Mutating a minibinder against a bacterial DUF559 protein

The starting design is an 83-residue minibinder that lays its fourth strand alongside a strand of its target, a bacterial DUF559 domain-containing protein. All structures and binding effects described here are computed, not measured.

Target sequence: MANVFNQNKQRILRQNLRNDMPHAEKELWFYLRKNQLGVKFRRQHGIGNYVVDFFCSERKLVIEIDGNSHFSIEAQQYDEARNLFMENLGIKVIRFTNQDVLDNCDNVLLCIKKYI

Starting design: DDEGYVVRQDPEGNFYKVAPPGIFPDDDPEEEEVGFMVYKLLPSGEEIPTIQIEVKYKDRRNLEKLREAVEKEYKLFPELFNQ

Modelled complex:
């Protein structure tokens, strides 16, 4: 069935994204998990046709961890489309680099706390 | 297991489908949740993805728990379900 096929493609895509950025994402998740900031975060969460790194539905907040650079125009256009989609739903998207998380995690957490 | 479950949330009579689990939770016993994508089923037969929900693994076949999870998201994001 076409719907099962589409679900499998999204499933594979989410797995590949998790494998490509494990260290910074795992580091931040350690501090977000188990309601440690007072709200429930989910990781690798589906919203529409997109998968986001971290999501808190109660605060309508998406957290994205980007690579060190956006060298591709297609990657930048994809990110802009995701931002517009999320903003149209009232979802705030905040972004950090891998370096932000790995080198300055306390500041990342302080920034996140402004939105919860 | 692979067929998903139909739930009804739309006052206009549209049906919603929760897809079978595509992501398993971490092996941490306190985070034994599974994710389902919720689709709006249009009369045309088109399925429009709305938002993922999670339930405890033990509740993955419990329609009441699945409906509760969908209703929670519906209250937070009615715009997604009205698309």
């Amino acid at each position: 069935m076409a719907n099962v096929f589409n679900q499998n493609k999204q499933r594979i895509l989410r797995q590949n994204l998790r494998n490509d950025m494990p260290h910074a994402e795992k580091e931040l998740w350690f501090y977000l998990r188990k309601n440690q900031l007072g709200v429930k975060f989910r990781r690798q969460h589906g919203i529409g046709n997109y998968v986001v790194d971290f999501f808190c539905s109660e605060r309508k907040l998406v957290i994205e961890i980007d690579g060190n650079s956006h060298f591709s125009i297609e990657a930048q256009q994809y990110d802009e489309a995701r931002n517009l989609f999320m903003e149209n739903l009232g979802i705030k998207v905040i972004r950090f680099t891998n370096q932000d998380v790995l080198d300055n995690c306390d500041n990342v957490l302080l920034c996140i706390k402004k939105y919860i | 297991d692979d067929e998903g479950y139909v739930v009804r949330q739309d006052p206009e009579g549209n049906f919603y489908k929760v897809a079978p689990p595509g992501i398993f939770p971490d092996d941490d016993p306190e985070e034994e949740e599974v994710g389902f994508m919720v689709y709006k089923l249009l009369p045309s037969g088109e399925e429009i993805p709305t938002i993922q929900i999670e339930v405890k693994y033990k509740d993955r076949r419990n329609l009441e728990k699945l409906r509760e999870a969908v209703e929670k998201e519906y209250k937070l994001f009615p715009e997604l379900f009205n698309q």

Binder T50 and Q52 form backbone hydrogen bonds with target G48 and G46, while binder I51 rests against target F55. On one flank, binder D26, E33 and E54 form salt bridges with a basic patch, target K40, R42 and R43. On the other, binder F77 nestles among target F55, K60 and I91, and binder L80 meets target L89. Each mutant is built on the best design so far, called the parent sequence, and compared with it.

Would G22I/I23L/D28L/E54L strengthen the binder's grip on the target?

Result: No, the predicted grip weakens. Leucine at 54 still touches target R42 but cannot keep glutamate's salt bridge to it or the hydrogen bond to target H45. The binder shifts, and its D26 and E33 each lose a salt bridge too. Lost charge pairing is a plausible cause.

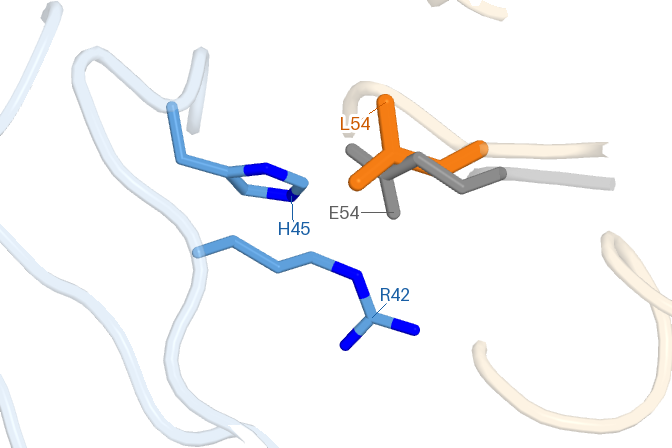
E54L beside target R42 and H45, with the old side chain gray, the new one orange and target residues blue. The close-ups each come from a single predicted structure, whose polar contacts are dashed; some don't hold up in repeat predictions, and the text doesn't count them.

Should P20L/I51N/Q52N/F77W be considered a downgrade from the parent sequence?

Result: Yes, a large predicted downgrade, with no reliable placement on the target. Binder I51 and F77 both contact target F55 in the parent. Making one polar and the other bulkier may spoil that packing, although Q52N also shortens a hydrogen-bonding side chain.

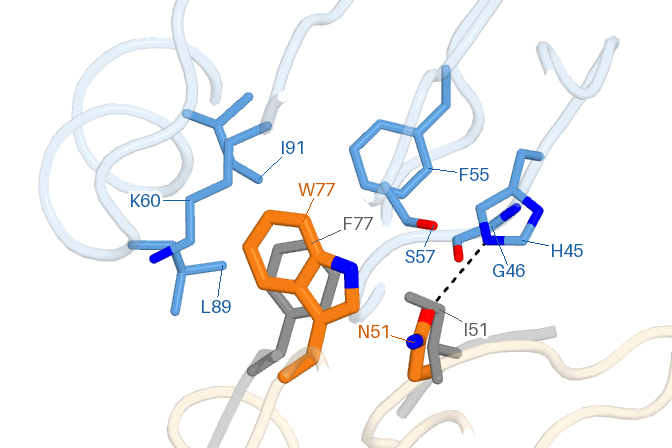
F77W and I51N with target residues including F55, K60 and I91.

Does P49A/E54T/Y57L make the design bind the target better?

Result: No, predicted binding is far worse, and the pose is uncertain. In the parent, binder P49 lies against target G48, binder E54 pairs with target R42, and binder Y57 has no steady contact. The three effects cannot be separated here.

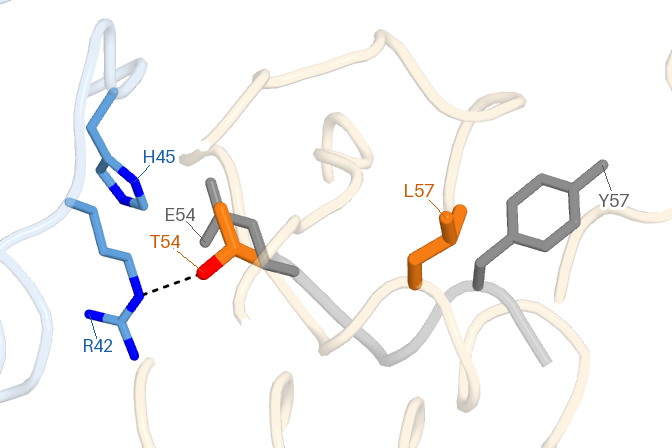
E54T and Y57L with target R42 and H45.

Does E33K/L76G/E79H make this a better binder?

Result: No, it is predicted to be much worse, with no dependable bound arrangement. E33K puts a positive charge where glutamate pairs with target K40 and R42, probably causing repulsion. L76G removes the side chain touching target S57 and may loosen the binder's first helix.

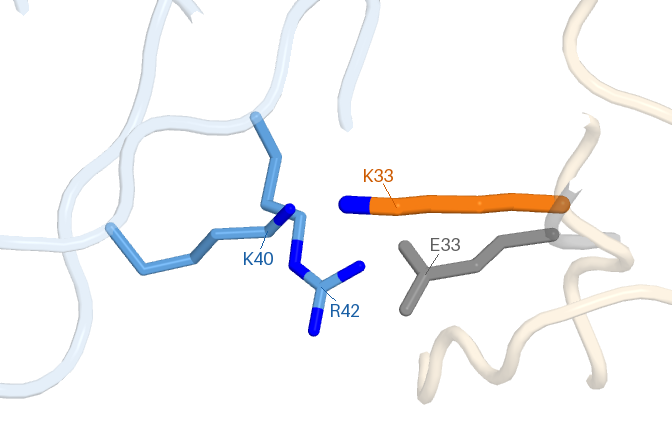
E33K overlaid on the parent's pose, with target K40 and R42.

Would E31I/I51V/E54Q tighten the binder's hold?

Result: No, the modelled hold weakens sharply, and its geometry is unclear. Even conservative swaps may add up: glutamine lacks the charge that pairs with target R42, and valine offers less surface to target F55.

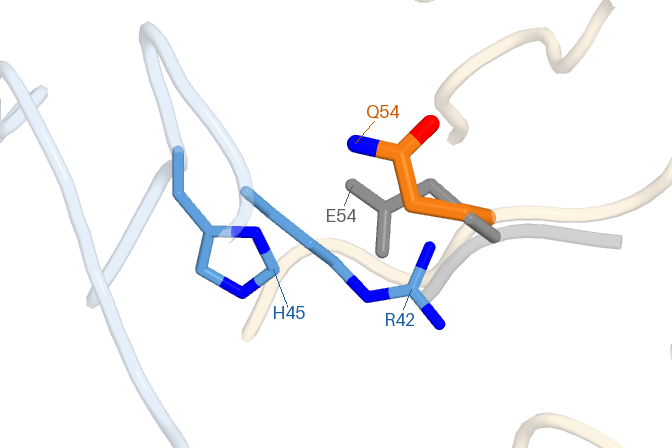
E54Q with target R42 and H45.

Is E30I/Q52L/E79K a step down from the parent sequence?

Result: Yes, a long predicted step down, leaving no trustworthy pose. Leucine cannot reproduce the hydrogen bond from the side chain of binder Q52 to the backbone of target G46. That loss is a reasonable suspect, since binder E30 and E79 only graze the target.

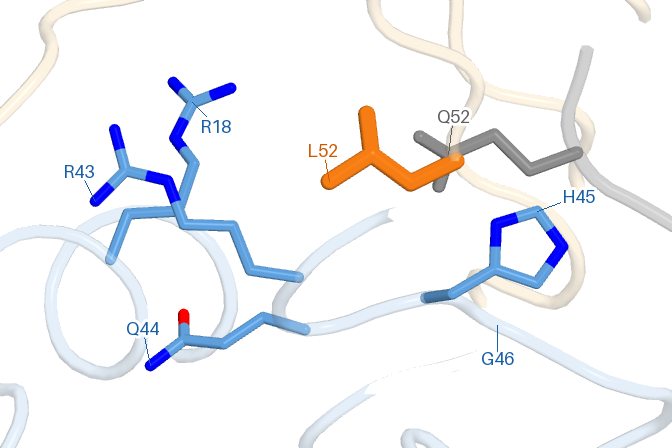
Q52L with target residues including Q44, H45 and G46.

Does P21D/E47G/F77E improve binding?

Result: No, computed binding falls steeply, and the binder cannot be placed with confidence. Binder P21 and E47 have no lasting target contacts, but F77E puts a charge where an aromatic ring meets target F55 and I91, probably a poor match for those nonpolar neighbors.

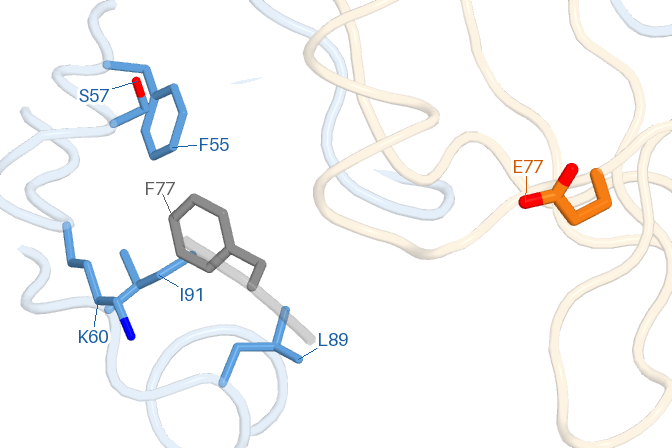
F77E overlaid on the parent's pose, with target F55, K60 and I91.

Does D28A/P49E/I51N yield a better binder?

Result: No, a far worse one is predicted, with its position unresolved. I51N puts a polar amide in place of the hydrocarbon against target F55, and P49E adds a charge beside target G48. Either could disturb the strand pairing.

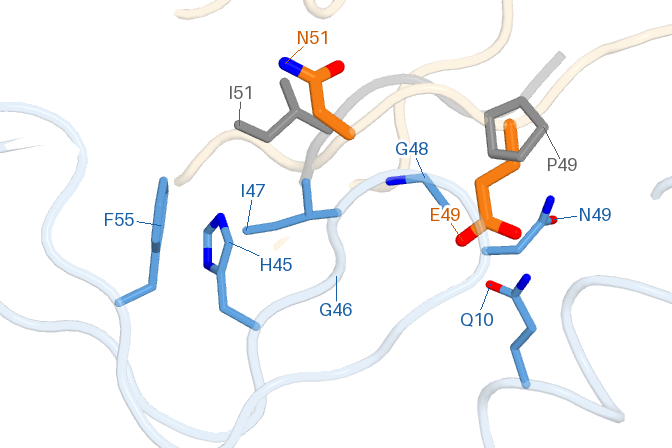
I51N and P49E overlaid on the parent's pose, with target I47, G48 and F55.

Would E30L/E33V/I51Q/E54R give a firmer grip?

Result: No, the expected grip is much weaker, and no convincing pose emerges. The acids facing target K40 and R42 disappear, and one becomes an arginine that probably repels them. Binder position 51 also turns polar. The starting design remains the parent sequence.

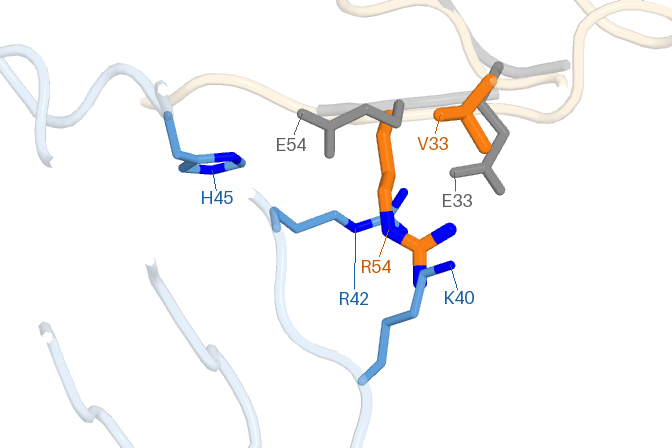
E54R and E33V overlaid on the parent's pose, with target K40 and R42.

Should P21S/P25Y/Q52D count as a downgrade?

Result: No, it is a predicted upgrade and becomes the parent sequence. Where proline has no steady contact, binder Y25 leans on target R43 and hydrogen-bonds to its backbone. Binder D52 keeps glutamine's contacts with target H45 and G46, and binder S21 brushes target R14. The pose shifts, and binder D26 loses its salt bridge to target R43. The tyrosine may explain the gain, but no mutant isolates it.

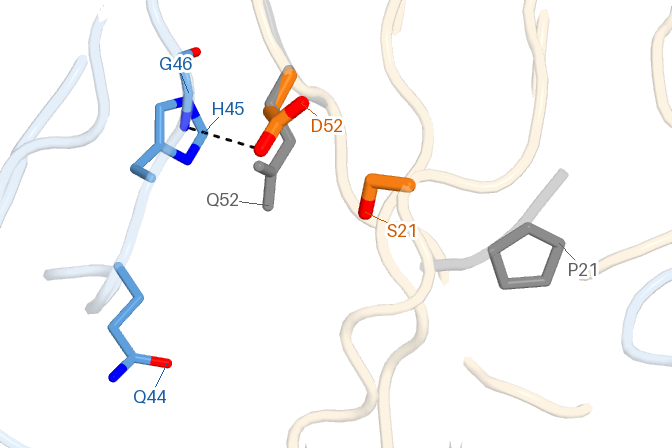
Q52D and P21S with target Q44, H45 and G46, the parent overlaid on the mutant's pose.

Does F24W/F36M/F77Y/E79N make the design bind better?

Result: No, it is predicted to bind worse. Binder Y77 keeps most of phenylalanine's packing and adds a hydrogen bond to the backbone of target S57, and binder Y25 gains contacts too. F24W gives up only a faint touch on target R18. The contacts do not explain the decline.

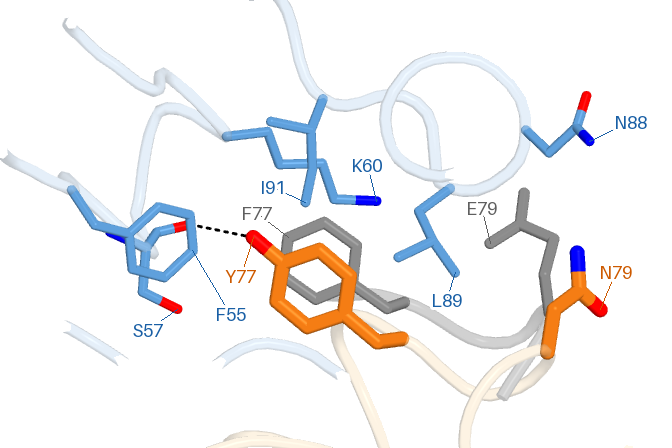
F77Y and E79N with target residues including F55, S57 and N88.

Does D1G/P20I/P49A/E54T make this a better binder?

Result: Yes, it is predicted to, and it becomes the parent sequence. Binder T54 stays against target R42, with a hydrogen bond replacing the salt bridge, while binder A49 only skims target G48. In the shifted pose, binder F24 gains target Q44, although binder K72 loses a salt bridge to target E58 and binder K56 nears the like charge of target K40. These mixed changes give no clear reason for the gain. P49A/E54T also appears in the unsuccessful P49A/E54T/Y57L, which suggests that Y57L or the surrounding sequence makes the difference.

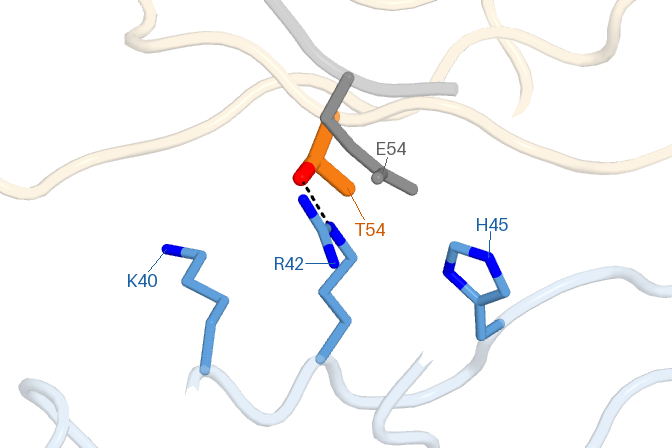
E54T with target K40, R42 and H45.

Would I23M/T50V/F77V strengthen the grip?

Result: No, the predicted grip weakens greatly. Valine at 77 loses the ring's contacts with target F55, K60 and I91, probably because it is too short. The pose moves, binder position 50 loses its backbone bond to target G48, and binder M23 scarcely reaches target L17, which isoleucine rests against.

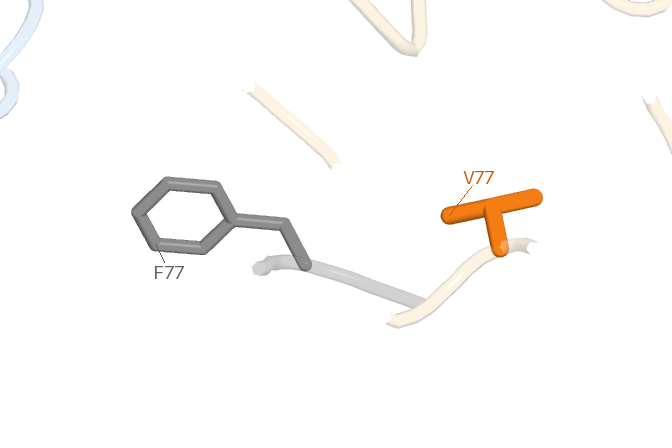
F77V, with the parent overlaid on the mutant's pose.

Is F24I/D52N/E79K/L80A a downgrade from the parent sequence?

Result: Yes, a large computed downgrade. Binder N52 keeps the backbone pairing but loses the side-chain hydrogen bond to target G46. In the shifted pose, binder I24 misses target Q44 and binder K79 only grazes target L89. These losses may together outweigh a new contact between binder Q83 and target F85.

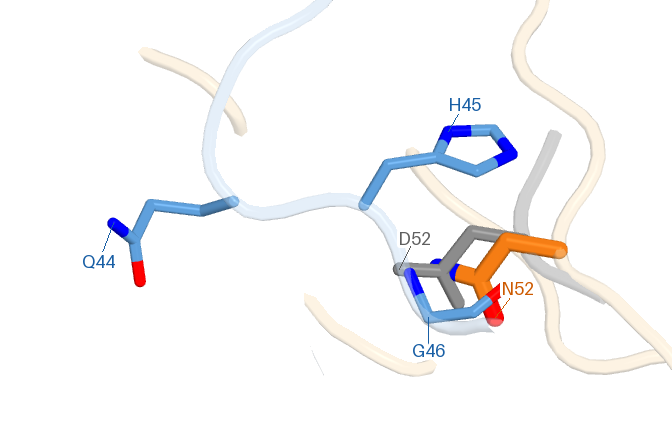
D52N with target Q44, H45 and G46.

Does Y25R/E73V/L76R/F77Y improve binding to the target?

Result: No, predicted binding goes down. Binder positions 25 and 24 lose their packing against target R18 and Q44. Binder R76 and Y77 hydrogen-bond to target S57 in place of binder E73, but the ring at 77 no longer lies against target F55. Lost packing and added positive charge near basic target residues may both contribute.

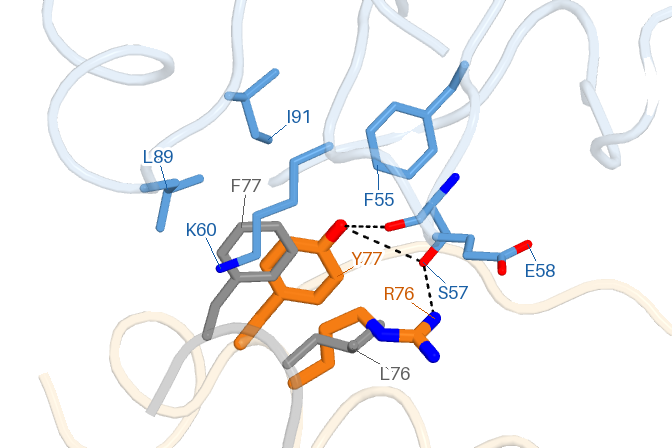
F77Y and L76R with target residues including F55, S57 and K60.

Does I51S/D52R/T54D/F77V produce a better binder?

Result: No, a far worse one is predicted, in a different pose. Binder R52 abandons the pairing with target G46 and lies against target I47 and F55, the former partners of binder I51. Binder D54 loses target R42, and binder V77 has no steady contact. Disrupting both strand pairing and nonpolar packing probably explains the drop.

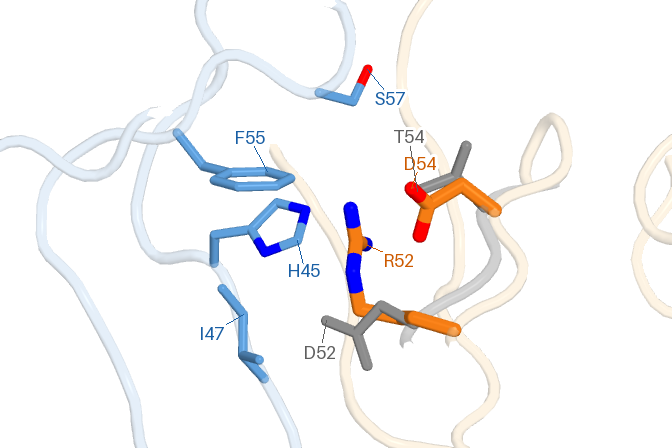
D52R and T54D with target H45, I47, F55 and S57, the parent overlaid on the mutant's pose.

The best design overall carries D1G/P20I/P21S/P25Y/P49A/Q52D/E54T and is predicted to bind far better than the starting design.

Final sequence: GDEGYVVRQDPEGNFYKVAISGIFYDDDPEEEEVGFMVYKLLPSGEEIATIDITVKYKDRRNLEKLREAVEKEYKLFPELFNQ

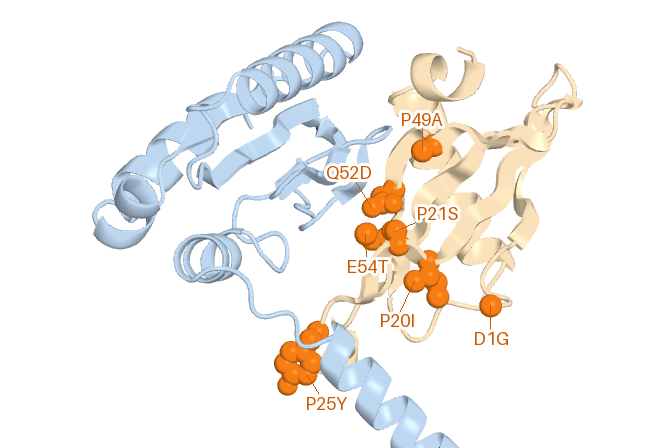
The final complex, with the target pale blue, the binder pale orange and side chains that differ from the start as orange spheres.

The predictions favor a binder strand paired through positions 50 and 52 with target G48 and G46. Aspartate or glutamine at 52 adds a side-chain hydrogen bond to that backbone. They also favor nonpolar packing alongside: isoleucine at 51 against target I47 and F55, phenylalanine at 77 against target F55, K60 and I91, and leucines at 76 and 80. Every mutant that replaces binder I51 or F77 fares worse, even with a similar residue, though always alongside other mutations.

On the target's basic side, the favored design holds glutamate at 33 against target K40 and a hydrogen-bonding threonine at 54 against target R42, so a salt bridge at 54 appears dispensable. Binder I23 covers target L17, while the aromatic binder residues F24 and Y25 extend the interface over target R18, R43 and Q44. The predictions argue against introducing positive charge opposite the basic patch, making binder position 51 polar, and shrinking, enlarging or adding polarity to the side chain at 77.